Biochemist: The target is an endonuclease domain-containing protein from Candidatus Binatus sp.: MPSSESSHETARKLRRQQTAAEQILWRHLRGRRICNAKFRRQFPIGPYFTDFCSIERRVIVELDGSQHADHSGDDEVRTSYLISRGYLVLRFWNDQVLKSADAVLAGIEKVLSLDSSES

The starting antibody Fv, with heavy (HC) and light (LC) chains each numbered sequentially, is: VH: QVQLVQSGGEVKKPGASVKVSCKASGYNIAMYGTSWVRQAPGQGLEWMGWIIGHRGITKYAQKVQGRVSMTIDTHTSTANMELRSLRSDDTAVYYCAKFYLWWDGRDDQSGIDVWGQGTTVTVSS VL: DVVMTQSPLSLPVTLGQPASISCRSSQSLLDSSGYNYLSWFQQRPGQSPRRLIYKASNRDSGVPDRFSGSGSGTDFTLKISRVEAEDVGVYYCMQDLDFPYTFGGGTKVEIK

Here is the predicted structure of the unmutated complex.
Amino acid sequence: MPSSESSHETARKLRRQQTAAEQILWRHLRGRRICNAKFRRQFPIGPYFTDFCSIERRVIVELDGSQHADHSGDDEVRTSYLISRGYLVLRFWNDQVLKSADAVLAGIEKVLSLDSSES
Amino acid sequence: QVQLVQSGGEVKKPGASVKVSCKASGYNIAMYGTSWVRQAPGQGLEWMGWIIGHRGITKYAQKVQGRVSMTIDTHTSTANMELRSLRSDDTAVYYCAKFYLWWDGRDDQSGIDVWGQGTTVTVSS
Amino acid sequence: DVVMTQSPLSLPVTLGQPASISCRSSQSLLDSSGYNYLSWFQQRPGQSPRRLIYKASNRDSGVPDRFSGSGSGTDFTLKISRVEAEDVGVYYCMQDLDFPYTFGGGTKVEIK
């Protein structure tokens, strides 16, 4: 049965925002453009596909489509799994990328510039 | 509720080492940073360093570089700080504190927010 | 290192009167995001520090609204609109823009 047009419009808007945010971020991450880190899109780690992953740097960047949604336990389970595999997980809202891409990129760069040699 | 509970106070001699533990509850310690700050008697707050993630990415203040080690055990939700080759001027209250990672923009937070109760370390001959 | 300078070092205040504490940084704490990376902490006698303000002006949860933070760039102020007996303690500013994170020297608030 067809769903309401309002429901379809909402779903289409969310997909467009996520696609736009991903495109903006990928344009800056690809080709080792930030800290010479190699990122891959939609990279699988266990049962999950990560939005952006740098394997050698052990950094994952995830984009989230909703600031006010009740998060299910699934997000926490996913994040705990990725952390258990040795990754630092960075999370941003899609609209943060859309509104403040420079701030998001500065945060990613700051993490990639961290030096853990003194452990 | 977010809480940090530290190990008890210790009296040490110069040249010894001390290990302060910090157990976190109410949040996933691997998703945030743990900062260590000390306060000598009658003095202000001095940042010692931080550790993030279960990979143990660290930064240490230059004054303690080479003498300090920080670790996280994500299974016990515990951060540890070890300070070696103790001197009398290491006498202080040592605090652990949760800090927001600036790369987690979803929280719209920054800096240190929650502190442990403190651990007094006295170094005397 | 970013140097944080607080004034005054000691601030005797009459109950019910306002108090104002200044914090100045050696370099701007305003980054390209438009945020100022400055926090204020209160340390009551014998206790650990408690965060009051983050990002210069955001009051932490559970902090009374008599506390407010303001300022931008290099000059910041913590105000207590009406000092109460429980506000006795030492107040610190801290920058978290650049490593190492650095604290001001503290301002001791006393009831006179």

Structural biologist: All structures and effects here are a model's predictions, plausible but unverified.

Biochemist: What does HC R106->Y do in CDR-H3?

Structural biologist: Predicted affinity falls. The arginine forms a salt bridge with target D64 and lies against R91, F92 and W93. With tyrosine the binding mode is uncertain, perhaps because the charge pairing is gone.

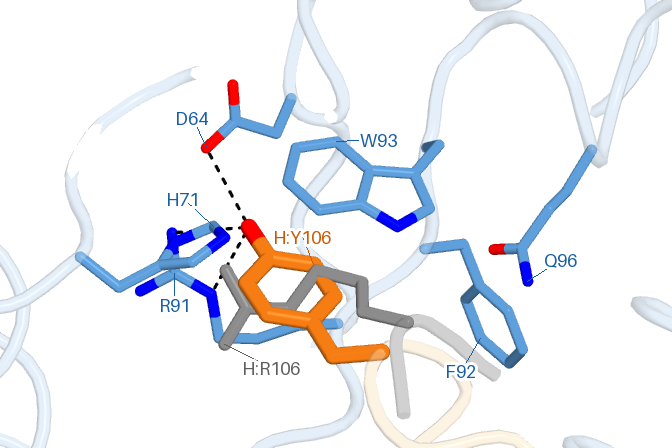
HC R106->Y, with the old side chain gray, the new one orange, and target residues including D64, R91 and W93 blue. Dashes in these pictures mark polar contacts in a single prediction; the text follows the consensus of the predictions, so the two can differ.

Biochemist: And next door, HC G105->Y?

Structural biologist: It raises predicted affinity and enters the working design. The backbone keeps its hydrogen bonds to target R91 and Q96, while the ring reaches F92 and G107, probably covering surface that glycine leaves bare.

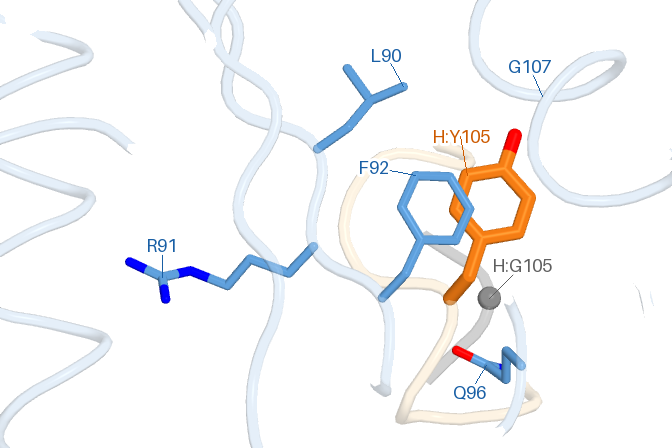
HC G105->Y near target R91, F92, Q96 and G107.

Biochemist: How does HC R106->M fare on that background?

Structural biologist: Predicted affinity falls sharply. Arginine now pairs with target D75 as well as D64. Methionine is long but uncharged, and the model cannot place this candidate reliably.

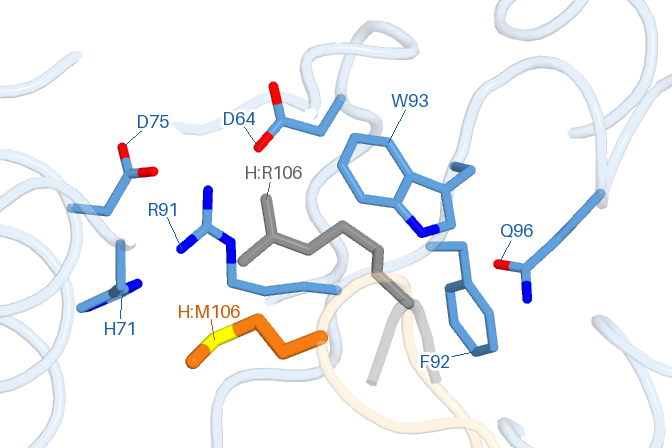
HC R106->M near target D64, D75 and W93.

Biochemist: What about HC I57->V in CDR-H2?

Structural biologist: Predicted affinity goes down. Isoleucine grazes target L88, L114 and D115, whereas the shorter valine makes no lasting contact, so even that light touch may matter.

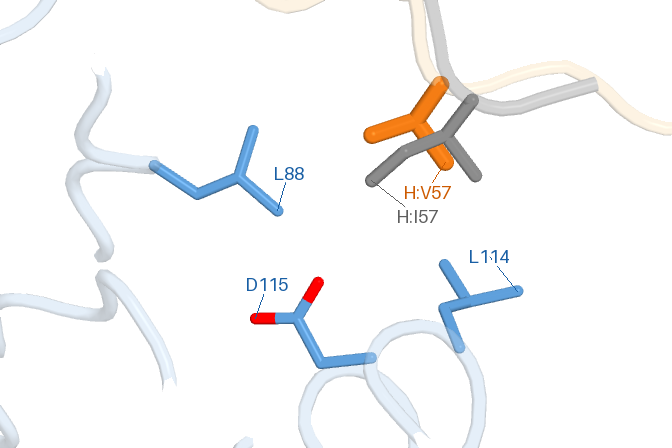
HC I57->V near target L88, L114 and D115.

Biochemist: Suppose HC W103->E comes with HC R106->M.

Structural biologist: That gives a large fall in predicted affinity, with no dependable placement. Tryptophan normally rests against target L88 and L90, an unlikely home for a carboxylate. But the methionine swap is very costly alone, so glutamate's share is unknown.

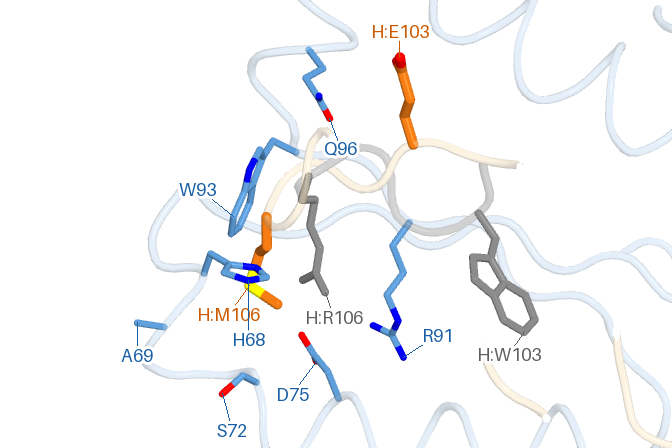
HC W103->E and R106->M, laid onto the earlier design's pose, near target D75, R91 and W93.

Biochemist: How about HC G53->P in CDR-H2 with LC S33->M in CDR-L1?

Structural biologist: Predicted affinity rises, and both are kept. Serine only brushes target A103; methionine settles against F92, Q96, A103 and V104, a mostly nonpolar patch. Position 53 makes no steady contact either way, but neighboring HC H54 shifts from target I83 toward R58 and Y87. Either swap could be responsible.

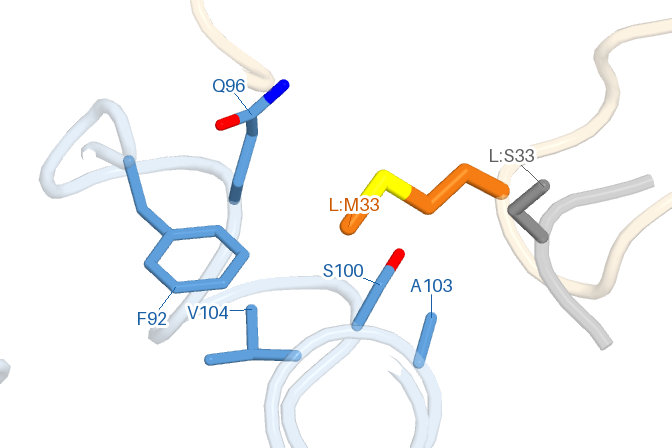
LC S33->M near target F92, Q96, A103 and V104.

Biochemist: What follows from HC Y105->L plus HC R106->N?

Structural biologist: Predicted affinity falls steeply, and the docking becomes uncertain. The pair removes the ring beside target F92 and the charge facing D64 and D75, so I cannot separate their effects.

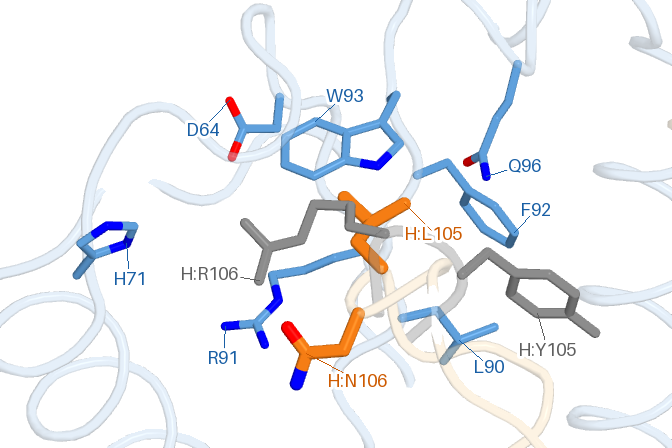
HC Y105->L and R106->N near target D64, R91 and F92.

Biochemist: And HC Y105->P with LC L97->E in CDR-L3?

Structural biologist: Predicted affinity drops. Proline, which has no backbone NH, touches target R91, F92 and W93 but loses the hydrogen bonds to R91 and Q96. Glutamate merely skims target K110, without a salt bridge or leucine's backbone hydrogen bond. Both losses could contribute.

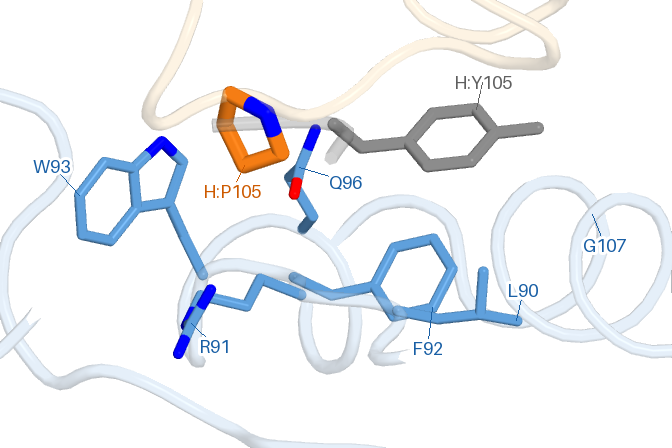
HC Y105->P near target R91, F92, W93 and Q96.

Biochemist: What does HC N28->R do in CDR-H1?

Structural biologist: Predicted affinity holds about level, so asparagine stays. Its faint contacts with target E76 and S80 become a salt bridge and a hydrogen bond, while HC H54 loses touch with target R58. Competition from water may limit what the new bonds are worth.

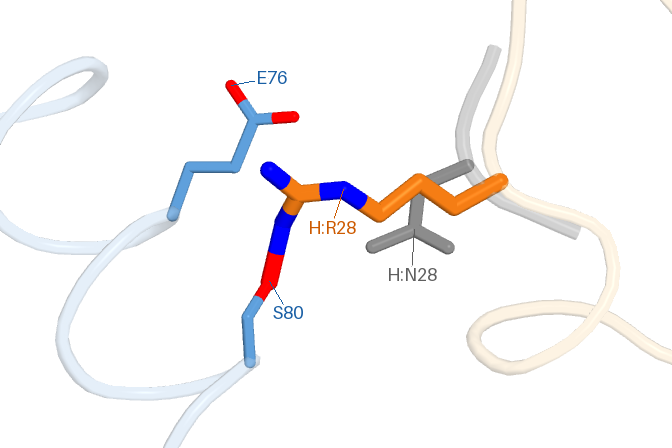
HC N28->R near target E76 and S80.

Biochemist: What about HC R106->Y in the current working design?

Structural biologist: Again predicted affinity falls. Tyrosine hydrogen-bonds to target D64 and D75, but the salt bridges disappear, as do the backbone bonds from HC W103 and Y105 to target R91. A neutral donor seems a poor substitute for the charge.

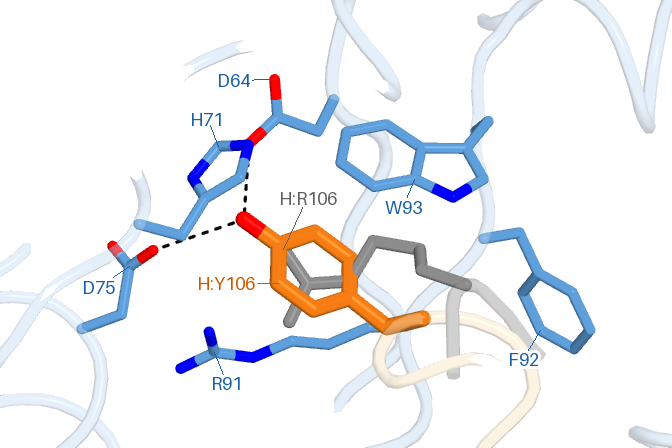
HC R106->Y near target D64, D75, R91 and W93.

Biochemist: And HC D104->N, in the same loop?

Structural biologist: Predicted affinity is essentially unchanged, and aspartate stays. Contact with target R91 lightens and HC W103 loses its backbone bond there, while HC M31 gains target I83. The negative charge appears dispensable.

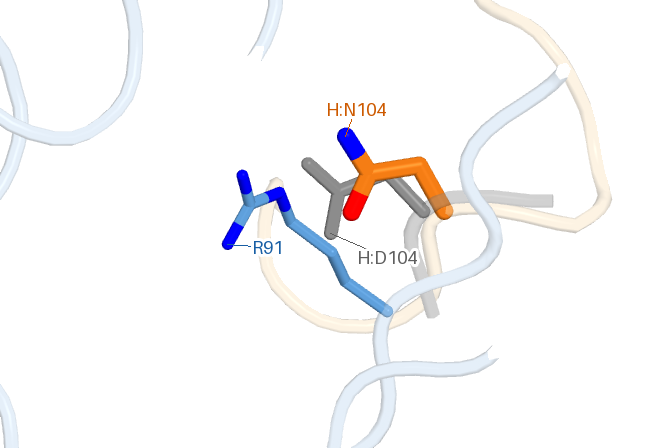
HC D104->N beside target R91.

Biochemist: How does HC R55->Y in CDR-H2 combine with HC Y105->Q?

Structural biologist: Predicted affinity plunges, and no trustworthy complex emerges. The candidate gives up a salt bridge to target D115 and the ring against F92 and G107. Either might explain the fall.

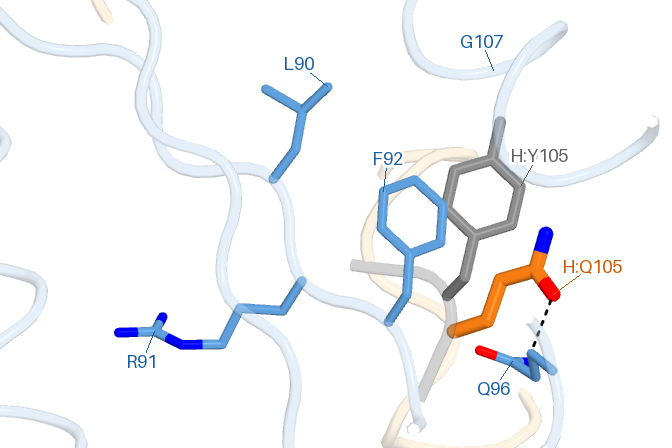
HC Y105->Q near target R91, F92, Q96 and G107.

Biochemist: What about HC K59->R in CDR-H2 with HC L101->P in CDR-H3?

Structural biologist: Predicted affinity climbs, and both join the working design. Lysine only grazes target L114 and S117, whereas arginine rests against L114. Position 101 has no steady contact before or after, though proline might stiffen the loop. HC W103 loses target V111 and LC M33 loses target F92, so the gain is hard to assign.

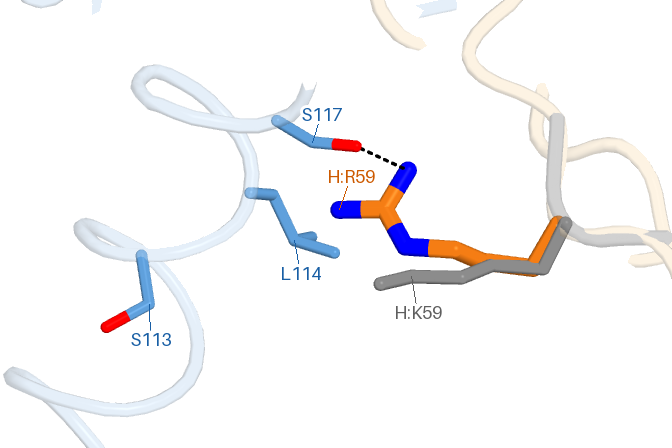
HC K59->R near target S113, L114 and S117.

Biochemist: And HC M31->L in CDR-H1?

Structural biologist: A rise in predicted affinity, so leucine stays. Both side chains lie against target E76 and T79, which leaves the gain unexplained by contacts. The less flexible leucine may fit that helix at lower cost.

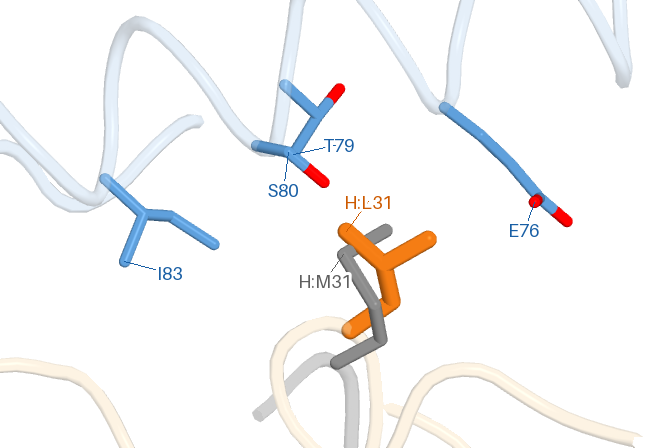
HC M31->L near target E76, T79, S80 and I83.

Biochemist: What does HC R106->N do by itself?

Structural biologist: It lowers predicted affinity greatly. Asparagine still touches target R91 and W93, but loses F92 and the salt bridges to D64 and D75. It is probably too short, as well as uncharged.

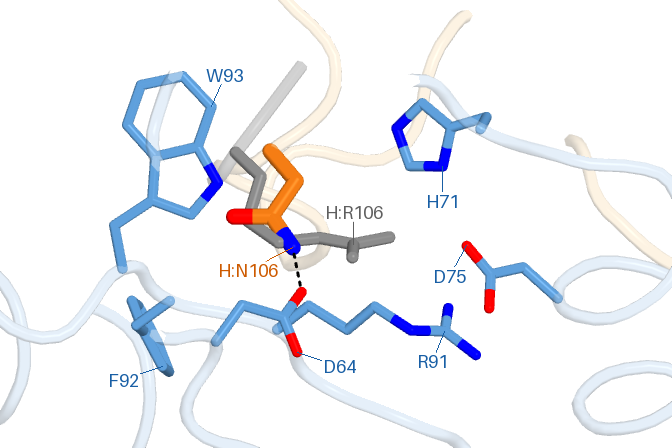
HC R106->N near target D64, D75, R91 and W93.

Biochemist: How about HC I52->W in CDR-H2?

Structural biologist: Predicted affinity falls a long way. Isoleucine just brushes target L88, while tryptophan presses against L88 and L114, and LC M33 loses target Q96. The contacts don't explain so large a fall; the bulky ring may strain the loop.

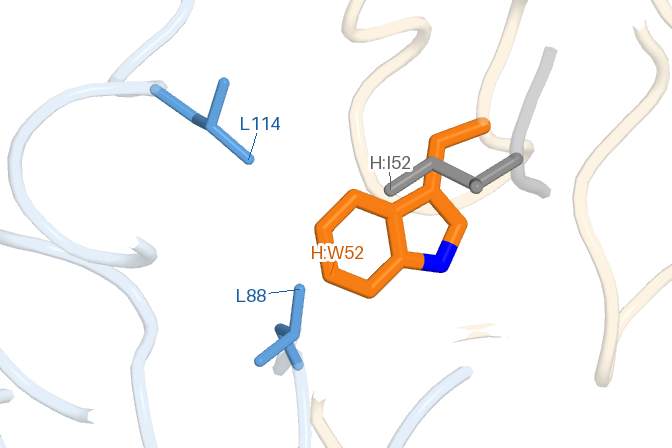
HC I52->W near target L88 and L114.

Biochemist: And HC F99->D, at the base of CDR-H3?

Structural biologist: Predicted affinity rises, and the swap is kept. Neither residue holds contact with the target, so the effect is presumably indirect. HC W103 gains target L90, LC M33 trades target Q96 for F92, and HC H54 loses a hydrogen bond to the target L88 backbone.

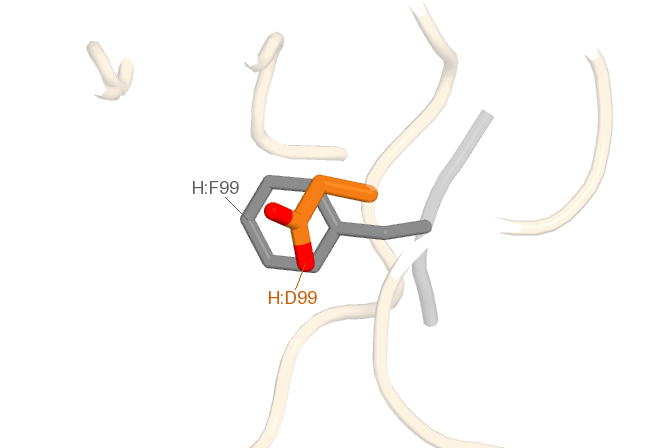
HC F99->D, with no target residue close enough to be drawn.

Biochemist: Which design is best overall?

Structural biologist: That last candidate, with a confidently modelled interface and predicted affinity far above the start. It carries HC M31->L, G53->P, K59->R, F99->D, L101->P and G105->Y, plus LC S33->M: VH: QVQLVQSGGEVKKPGASVKVSCKASGYNIALYGTSWVRQAPGQGLEWMGWIIPHRGITRYAQKVQGRVSMTIDTHTSTANMELRSLRSDDTAVYYCAKDYPWWDYRDDQSGIDVWGQGTTVTVSS VL: DVVMTQSPLSLPVTLGQPASISCRSSQSLLDSMGYNYLSWFQQRPGQSPRRLIYKASNRDSGVPDRFSGSGSGTDFTLKISRVEAEDVGVYYCMQDLDFPYTFGGGTKVEIK

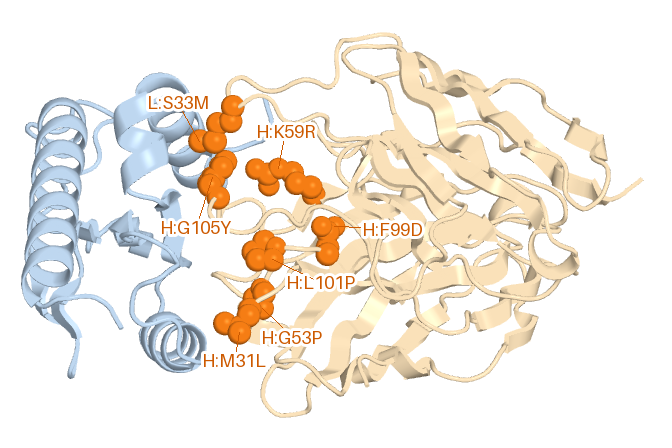
The final complex, target pale blue and binder pale orange, with side chains that differ from the start as orange spheres.

Biochemist: So what does this target want from a binder?

Structural biologist: The predictions most clearly favor arginine at HC 106, long and positive enough to pair with target D64 and D75. Beside it, they favor tyrosine at HC 105 against target F92 and G107, with the CDR-H3 backbone bonded to R91 and Q96. HC W102 and W103 cover target K110, V111, L114, L88 and L90, though neither is varied alone.

Around that core, they favor leucine at HC 31 against target E76 and T79, and isoleucine at HC 57 against L114. HC R59 by target L114, LC M33 by F92, A103 and V104, and HC R55 by D115 also carry the modelled interface, but their individual worth is not isolated. Positions without direct contact matter too, as aspartate at HC 99 suggests.

The predictions argue against neutral residues at HC 106, shortening HC 57 and tryptophan at HC 52, and more tentatively against removing the ring at HC 105. Adding a charge at HC 28 or removing one at HC 104 makes little predicted difference.